The target is the bacterial bifunctional protein PyrR.

Target sequence: MKPIMTAKQVGKAFDGLYQAVVSHLPEDRRIAVVGVRTRGEVLARRFVDRLAKDAPDLSVDFGILDITFYRDDLSRRRGVPMVRATEIDFDLDDAWVLLIDDVIETGRSVRAALDALHDFGRPKFVRLAVLIDRGGRELPIAADFVGKKQKAPHGERIQLKLKETDGQESAYLVQPGE

Starting minibinder sequence: DESVRRRLRALYQDPRMREFMKALLNNSSYVKEDANNFSEEELIDYFVKMYKHLRMEEEKFLRKLEYFFELYLQ

Predicted complex (target, then binder):
């Protein structure tokens, strides 16, 4: 396991991501922020908490999305999939939706997330924010907002760690089998 | 929800599908207790709750559940 981002660097990437998104928020429609479980949920909570402080009069819906039932790559895993509860108790029709995930590689998790969102309505816009874009796309999917571009070798994985889920703030390059 | 419940009961009748359904719940955030101790109706209630949370079309939900089951059998 090789460190590639310190806590300070993770924080700076999030700050830049936050500022980029905030400068593009619509003024004429509902805003929903939806985090993809697990670390995308953490990033989405941080985003809405900060936005509530910076723009207290702005009404924003917050949701959490589990994509397990929508993934197309589960045949590569043995055993029983891990399913968590999706928590979206609002309608996405005509909304401006910010979808937040931690790391984008192939785009397949984002495809699954977009499929899942469709069951909650027809947003007018969906914008993708990721903390880390590591390259390695297999689908024609790009994030609209990227905290940091961090290329990783084929076969290696970027593991983001956040205080809320991991007790530390960092990113690591993880070898196959680690 | 009577339609999805009836179809889940039908799936439950297969002992191997029943075993899988319990394993899936035990590997989920939906239960804190051991699903192996659930009655049929308790188990089905949790799957209906999962289905409602997803807002997925009934046929799609059941197809995905059967797909996971096929992977489990391998």
């Amino acid at each position: 396991m090789k460190p590639i981002m310190t806590a300070k660097q993770v924080g700076k990437a999030f700050d830049g991501l936050y500022q980029a998104v905030v400068s593009h928020l619509p003024e004429d429609r509902r805003i929903a922020v939806v985090g993809v479980r697990t670390r995308g949920e953490v990033l989405a909570r941080r985003f809405v908490d900060r936005l509530a402080k910076d723009a207290p009069d702005l009404s924003v819906d917050f949701g959490i999305l589990d994509i397990t039932f929508y993934r197309d790559d589960l045949s590569r895993r043995r055993g029983v999939p891990m399913v968590r509860a999706t928590e979206i108790d609002f309608d996405l029709d005509d909304a401006w939706v910010l979808l937040i995930d931690d790391v984008i590689e192939t785009g397949r998790s984002v495809r699954a997330a977009l499929d899942a969102l469709h069951d909650f309505g027809r947003p007018k816009f969906v914008r993708l924010a990721v903390l880390i874009d590591r390259g390695g796309r297999e689908l024609p999917i790009a994030a609209d907002f990227v905290g940091k571009k961090q290329k990783a070798p084929h076969g290696e994985r970027i593991q983001l760690k956040l205080k809320e889920t991991d007790g530390q703030e960092s990113a690591y390059l993880v070898q196959p089998g680690e | 929800d009577e339609s999805v419940r009836r179809r889940l009961r039908a799936l439950y009748q297969d002992p191997r599908m029943r075993e899988f359904m319990k394993a899936l719940l035990n590997n989920s955030s939906y239960v804190k207790e051991d699903a192996n101790n659930f009655s049929e109706e308790e188990l089905i209630d949790y799957f209906v709750k999962m289905y409602k949370h997803l807002r997925m079309e009934e046929e799609k939900f059941l197809r995905k559940l059967e797909y996971f089951f096929e992977l489990y059998l391998q």

Every structure and binding outcome here is a computational prediction, and none has been measured.

## Serine to aspartate

Does S29->D compromise binding relative to the starting design? No, it's a predicted improvement. This binder loop residue keeps its hydrogen bonds to the backbone of the target's V83 and A85. Serine already rests against the target's R84, and aspartate adds a salt bridge to it, which probably explains the gain. This variant becomes the parent sequence.

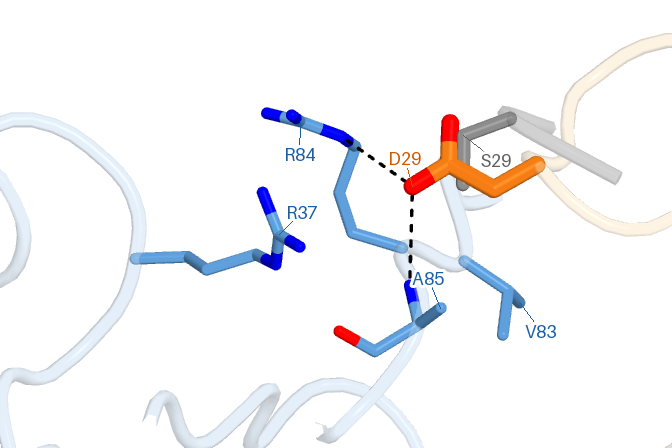
S29->D, with the old side chain in gray, the new one in orange, and the target's R37, V83, R84 and A85 in blue. The close-ups each come from a single predicted structure, whose polar contacts are dashed; the text counts only contacts that most of the models share.

## Leucine and proline

If we make M56->L + L71->P, do we lose affinity? Yes, predicted affinity falls sharply. The binder's L56 touches the target's F69 and Y70 just as methionine does, but P71 gives up leucine's packing against the target's L74 and S75. Proline also disrupts helices, making it the likelier culprit, though the edits aren't tested separately. Neither is kept.

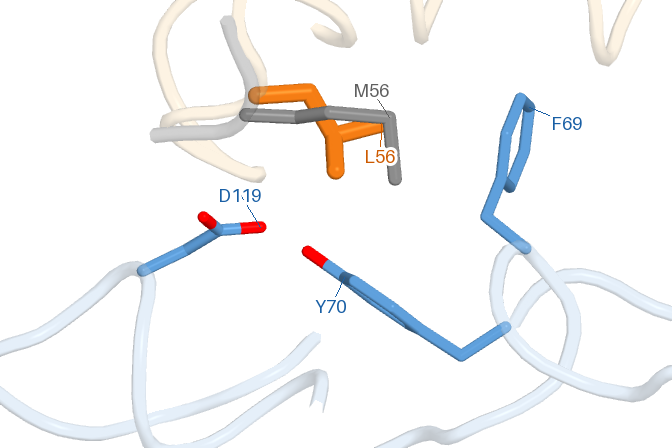
M56->L beside the target's F69, Y70 and D119.

## Branched neighbors

Do L54->I + R55->V affect how the binder binds the target? They don't appear to in the prediction. The binder's I54 still meets the target's F69 but loses a backbone hydrogen bond to Y70. V55 retains the target's F120 while letting go of D119. These losses have little apparent cost, and the parent sequence stays.

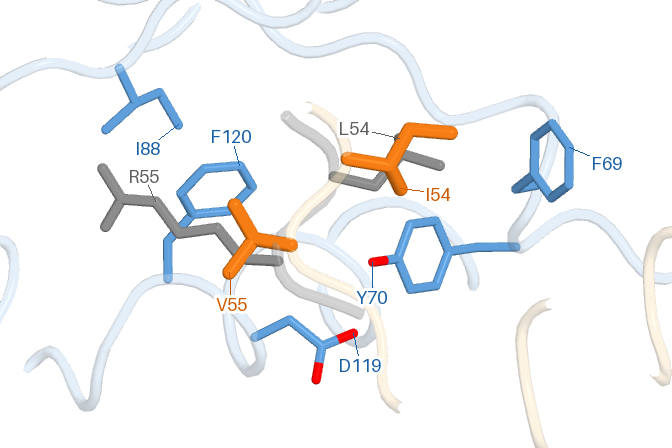
L54->I + R55->V among the target's F69, Y70, D119 and F120.

## Glutamine at 30

Does Y30->Q compromise binding relative to the parent sequence? Yes, the predicted loss is large. The binder's tyrosine only grazes the target here, and glutamine actually sits more closely against the target's A85. However, the backbone hydrogen bond between binder N27 and target V83 disappears, so the ring may help shape the loop. Tyrosine stays.

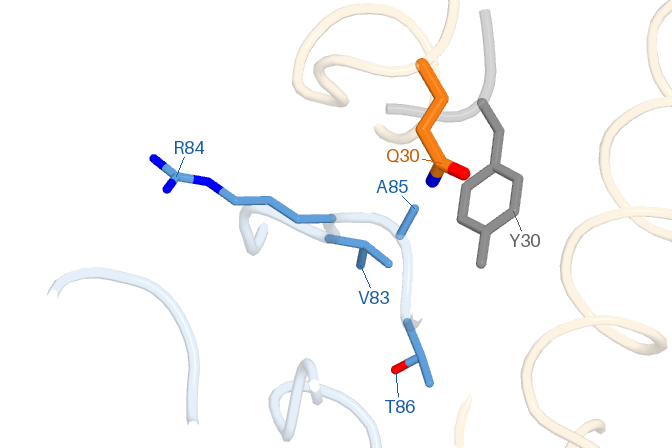
Y30->Q alongside target residues V83 to T86.

## Phenylalanine and glutamate

If we make A23->F + L71->E, do we lose affinity? Yes, computed affinity falls. The binder's F23 settles onto the target's V80 and P81, while its neighbor L24 loses both, suggesting that the ring merely displaces an existing contact. The binder's E71 hydrogen-bonds to the target's S75 but leaves the hydrophobic L74. Either trade could be responsible, and both edits are dropped.

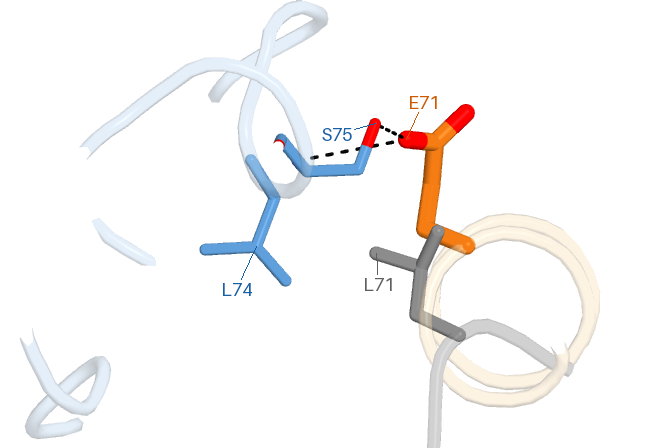
L71->E next to the target's L74 and S75.

## Asparagine and arginine

Do H53->N + K64->R affect binding? They seem to: predicted binding improves. Where histidine hardly reaches the target, the binder's N53 hydrogen-bonds to the backbone of target T86. R64 preserves lysine's bond to the backbone of target R71 and adds one to that of F69. Both side chains are good partners for exposed backbone, and either may drive the gain. Both join the parent sequence.

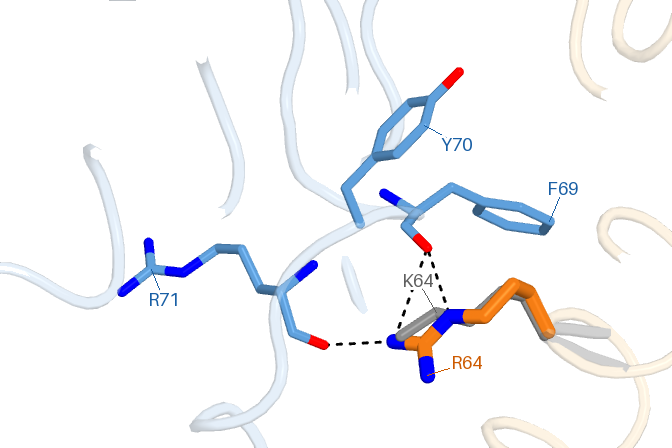
K64->R with the target's F69, Y70 and R71.

## The arginines at 55 and 64

Do R55->Q + R64->L compromise binding? Yes, modelled binding is far weaker. The binder's Q55 still touches the target's F120, but loses D119 and the hydrogen bond to I88's backbone. L64 lies against the target's F69, but its side chain cannot bond to the backbone there or at R71. The missing hydrogen bonds plausibly contribute, and both arginines stay.

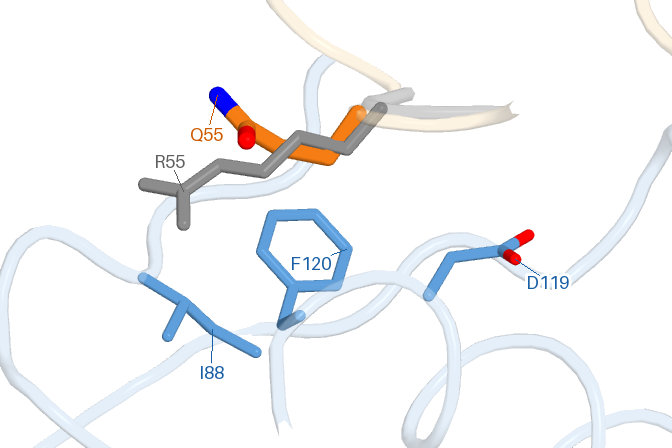
R55->Q near the target's I88, D119 and F120.

## Isoleucine at 65

If we make L65->I, do we lose affinity? No, predicted affinity is kept. Leucine at this binder helix position just brushes the target's F69, and isoleucine makes fuller contact. Several binder residues already surround that ring, so a little more packing may add little. The parent sequence is unchanged.

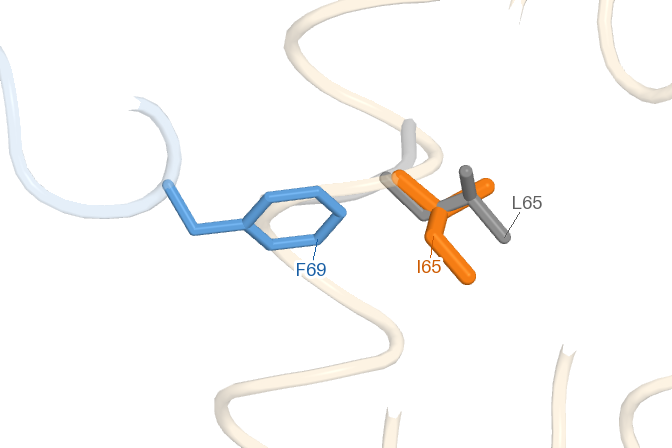
L65->I beside the target's F69.

## Aspartate and isoleucine

Do Y30->D + L71->I affect binding? They seem to: computed binding weakens greatly. Locally, the binder's D30 hydrogen-bonds to the backbone of target A85, and I71 meets target S75. But binder residues N27 and D29 both lose their backbone pairing with the target's V83. That suggests a disturbed loop, although the isoleucine could share the blame. Neither edit is carried forward.

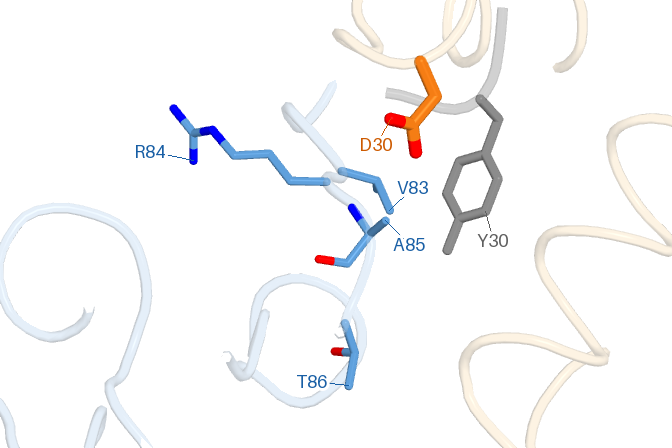
Y30->D with target residues V83 to T86.

## Lysine at 54

Does L54->K compromise binding relative to the parent sequence? No, it's predicted to improve it. Leucine offers hydrophobic contact with the target's F69. Lysine instead forms a salt bridge with the target's D66 and a hydrogen bond to R84's backbone, while the bond to Y70 survives. Its long, charged side chain seems to reach polar partners that leucine cannot use. K54 enters the parent sequence.

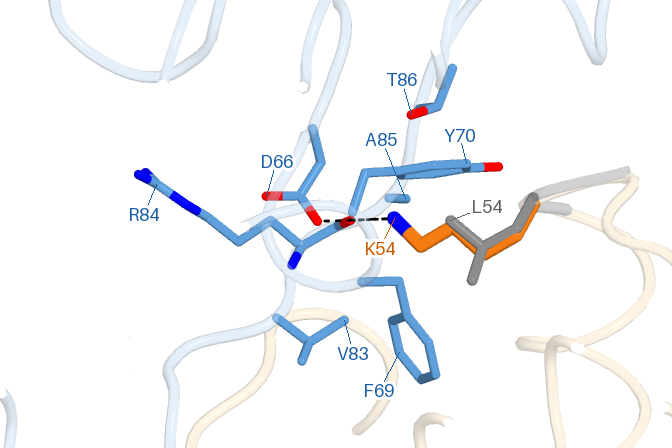
L54->K amid the target's D66, F69, Y70 and R84.

## Lysine and glutamine

If we make R64->K + L71->Q, do we lose affinity? No, modelled affinity holds about level. The binder's K64 keeps the hydrogen bond to target R71's backbone but not to F69's, and Q71 loses the packing against target L74 and S75. Those contacts look dispensable here, which cautions against crediting arginine alone for the earlier paired gain. The parent sequence stands.

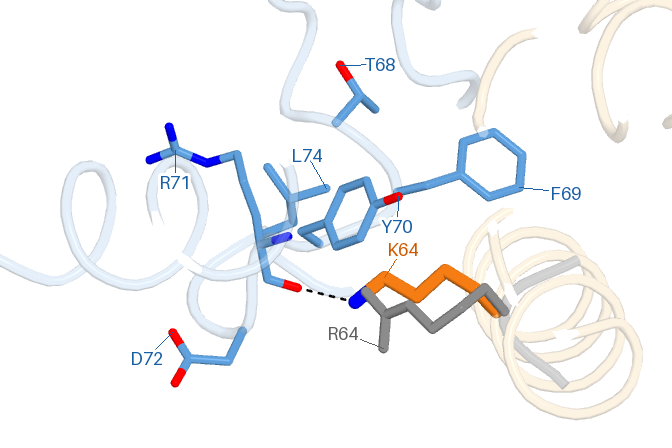
R64->K near the target's F69, Y70 and R71.

## Tryptophan at 67

Does Y67->W affect how the binder binds the target? It doesn't appear to, going by the prediction. The binder's tyrosine skims the target's L74 and S75, whereas the larger tryptophan leans on L74. The extra hydrophobic contact brings no clear benefit, so the edit is left behind.

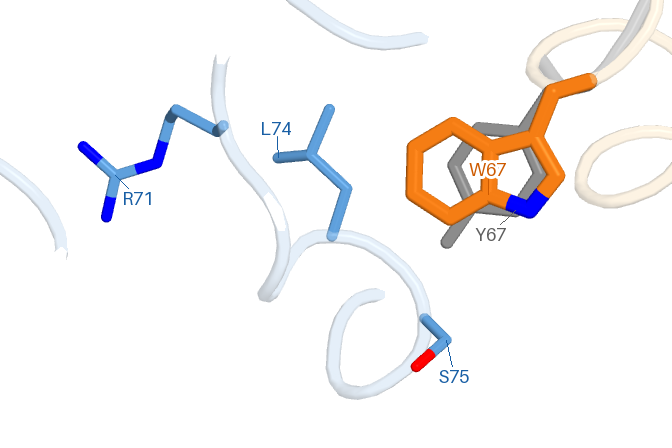
Y67->W beside the target's R71, L74 and S75.

## Arginine at 30

Does Y30->R compromise binding? Yes, predicted binding is weaker. In the current parent sequence, tyrosine lies across the target's V83, R84 and A85, and arginine keeps only A85. Binder residues L24, N27 and S28 also lose contacts with target V83. A flexible, charged chain may support this loop less well than a ring does, and the edit is dropped.

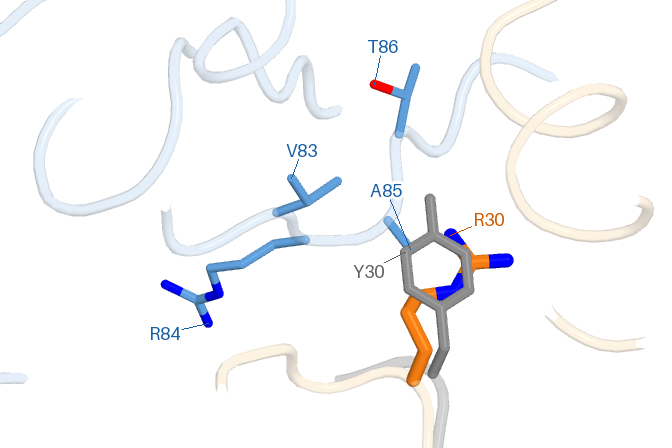
Y30->R alongside target residues V83 to T86.

## Tryptophan at 24

If we make L24->W, do we lose affinity? Yes, expected affinity falls. Tryptophan keeps leucine's contacts with the target's V80 and V83, reaches F69, and exchanges packing against P81 for a hydrogen bond to its backbone. Elsewhere, binder F68 loses target T68. Crowding is possible, but the contacts don't clearly explain the decline. Leucine stays.

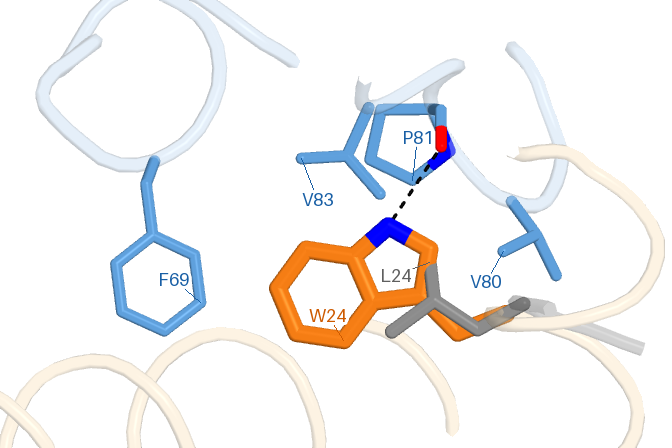
L24->W among the target's F69, V80, P81 and V83.

## Phenylalanine at 24

Does L24->F affect binding? It doesn't appear to, as modelled. Phenylalanine trades the target's V80 for F69 while retaining P81 and V83, so this hydrophobic spot seems to accept a ring smaller than tryptophan's. The backbone bond between binder N27 and target V83 also goes, suggesting that its loss isn't always costly. The parent sequence keeps L24.

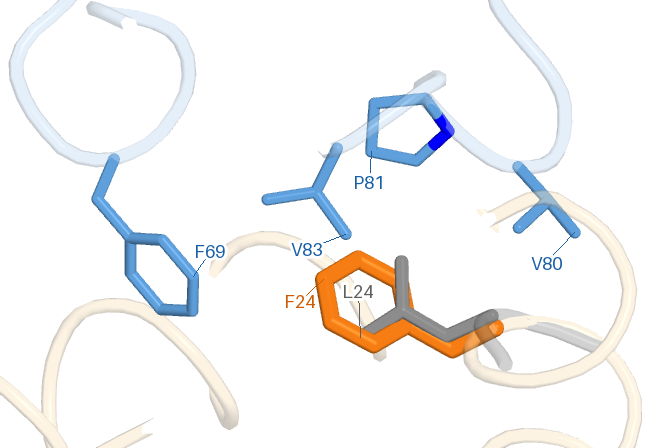
L24->F with the target's F69, V80, P81 and V83.

## Phenylalanine and arginine

Do Y30->F + K60->R compromise binding? No, together they're a predicted improvement. The binder's F30 remains aromatic, though its packing narrows to the target's A85. R60, like lysine, rests on the target's Y70 and forms a salt bridge with D115. These contacts don't account for the gain, and neither edit can claim it alone. Both pass into the parent sequence.

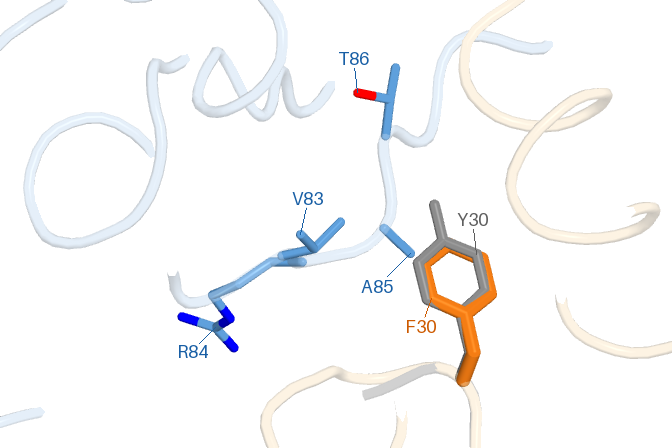
Y30->F next to target residues V83 to T86.

## Valine and lysine

If we make N27->V + S28->K, do we lose affinity? Yes, predicted affinity falls steeply. The binder's N27 hydrogen-bonds to the target's backbone at V80, P81 and V83, while nonpolar valine retains only a contact with M82. The binder's K28 comes away from target V83, and D29 loses its backbone bond there too. The pair appears to peel the loop off the target, and neither edit is kept.

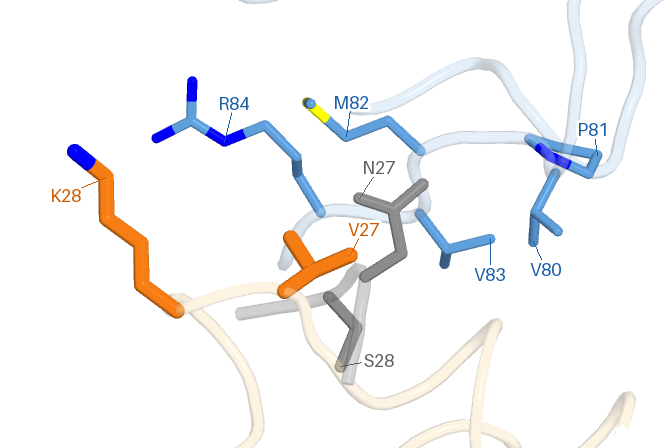
N27->V + S28->K along target residues V80 to R84.

## What PyrR wants from a binder

The best design carries S29->D + Y30->F + H53->N + L54->K + K60->R + K64->R. It is predicted to bind far better than the starting design, with a confidently modelled interface.

Final sequence: DESVRRRLRALYQDPRMREFMKALLNNSDFVKEDANNFSEEELIDYFVKMYKNKRMEEERFLRRLEYFFELYLQ

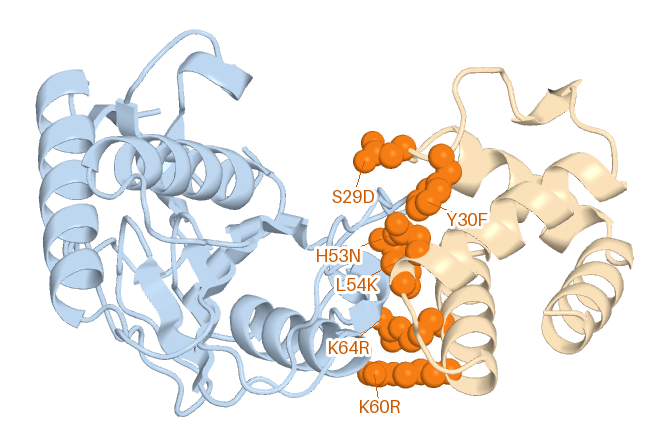
The final complex, with the target in pale blue, the binder in pale orange and the edited side chains as orange spheres.

The predictions favor a binder loop, at positions 27 to 30, that hydrogen-bonds along the target's backbone from V80 to A85. It works best with N27 and S28 retained, an aspartate at 29 facing the target's R84, and an aromatic ring at 30.

They also favor hydrophobic cover for the target's F69, supplied by binder residues M50, M56, F61, L65 and F68, though most of these are never varied. Nearby, binder position 24 suits leucine or phenylalanine against the target's P81 and V83.

Around that center, the preferred side chains are polar and have partners within reach. Binder K54 pairs with target D66, and binder R60 with target D115, while the binder's N53, R55 and R64 hydrogen-bond to target backbone. Of these, only K54 shows a benefit on its own, and some variants replace R55 or R64 without a clear cost.

The predictions argue against glutamine or arginine at binder position 30 and tryptophan at 24. They also disfavor the paired edits that put aspartate at 30, put proline or glutamate at 71, replace N27 and S28, or remove the side-chain bonds to target backbone at both 55 and 64. Extra hydrophobic contact at binder positions 65 and 67 brings no clear predicted gain, whereas both single edits that help place a charge beside its opposite on the target.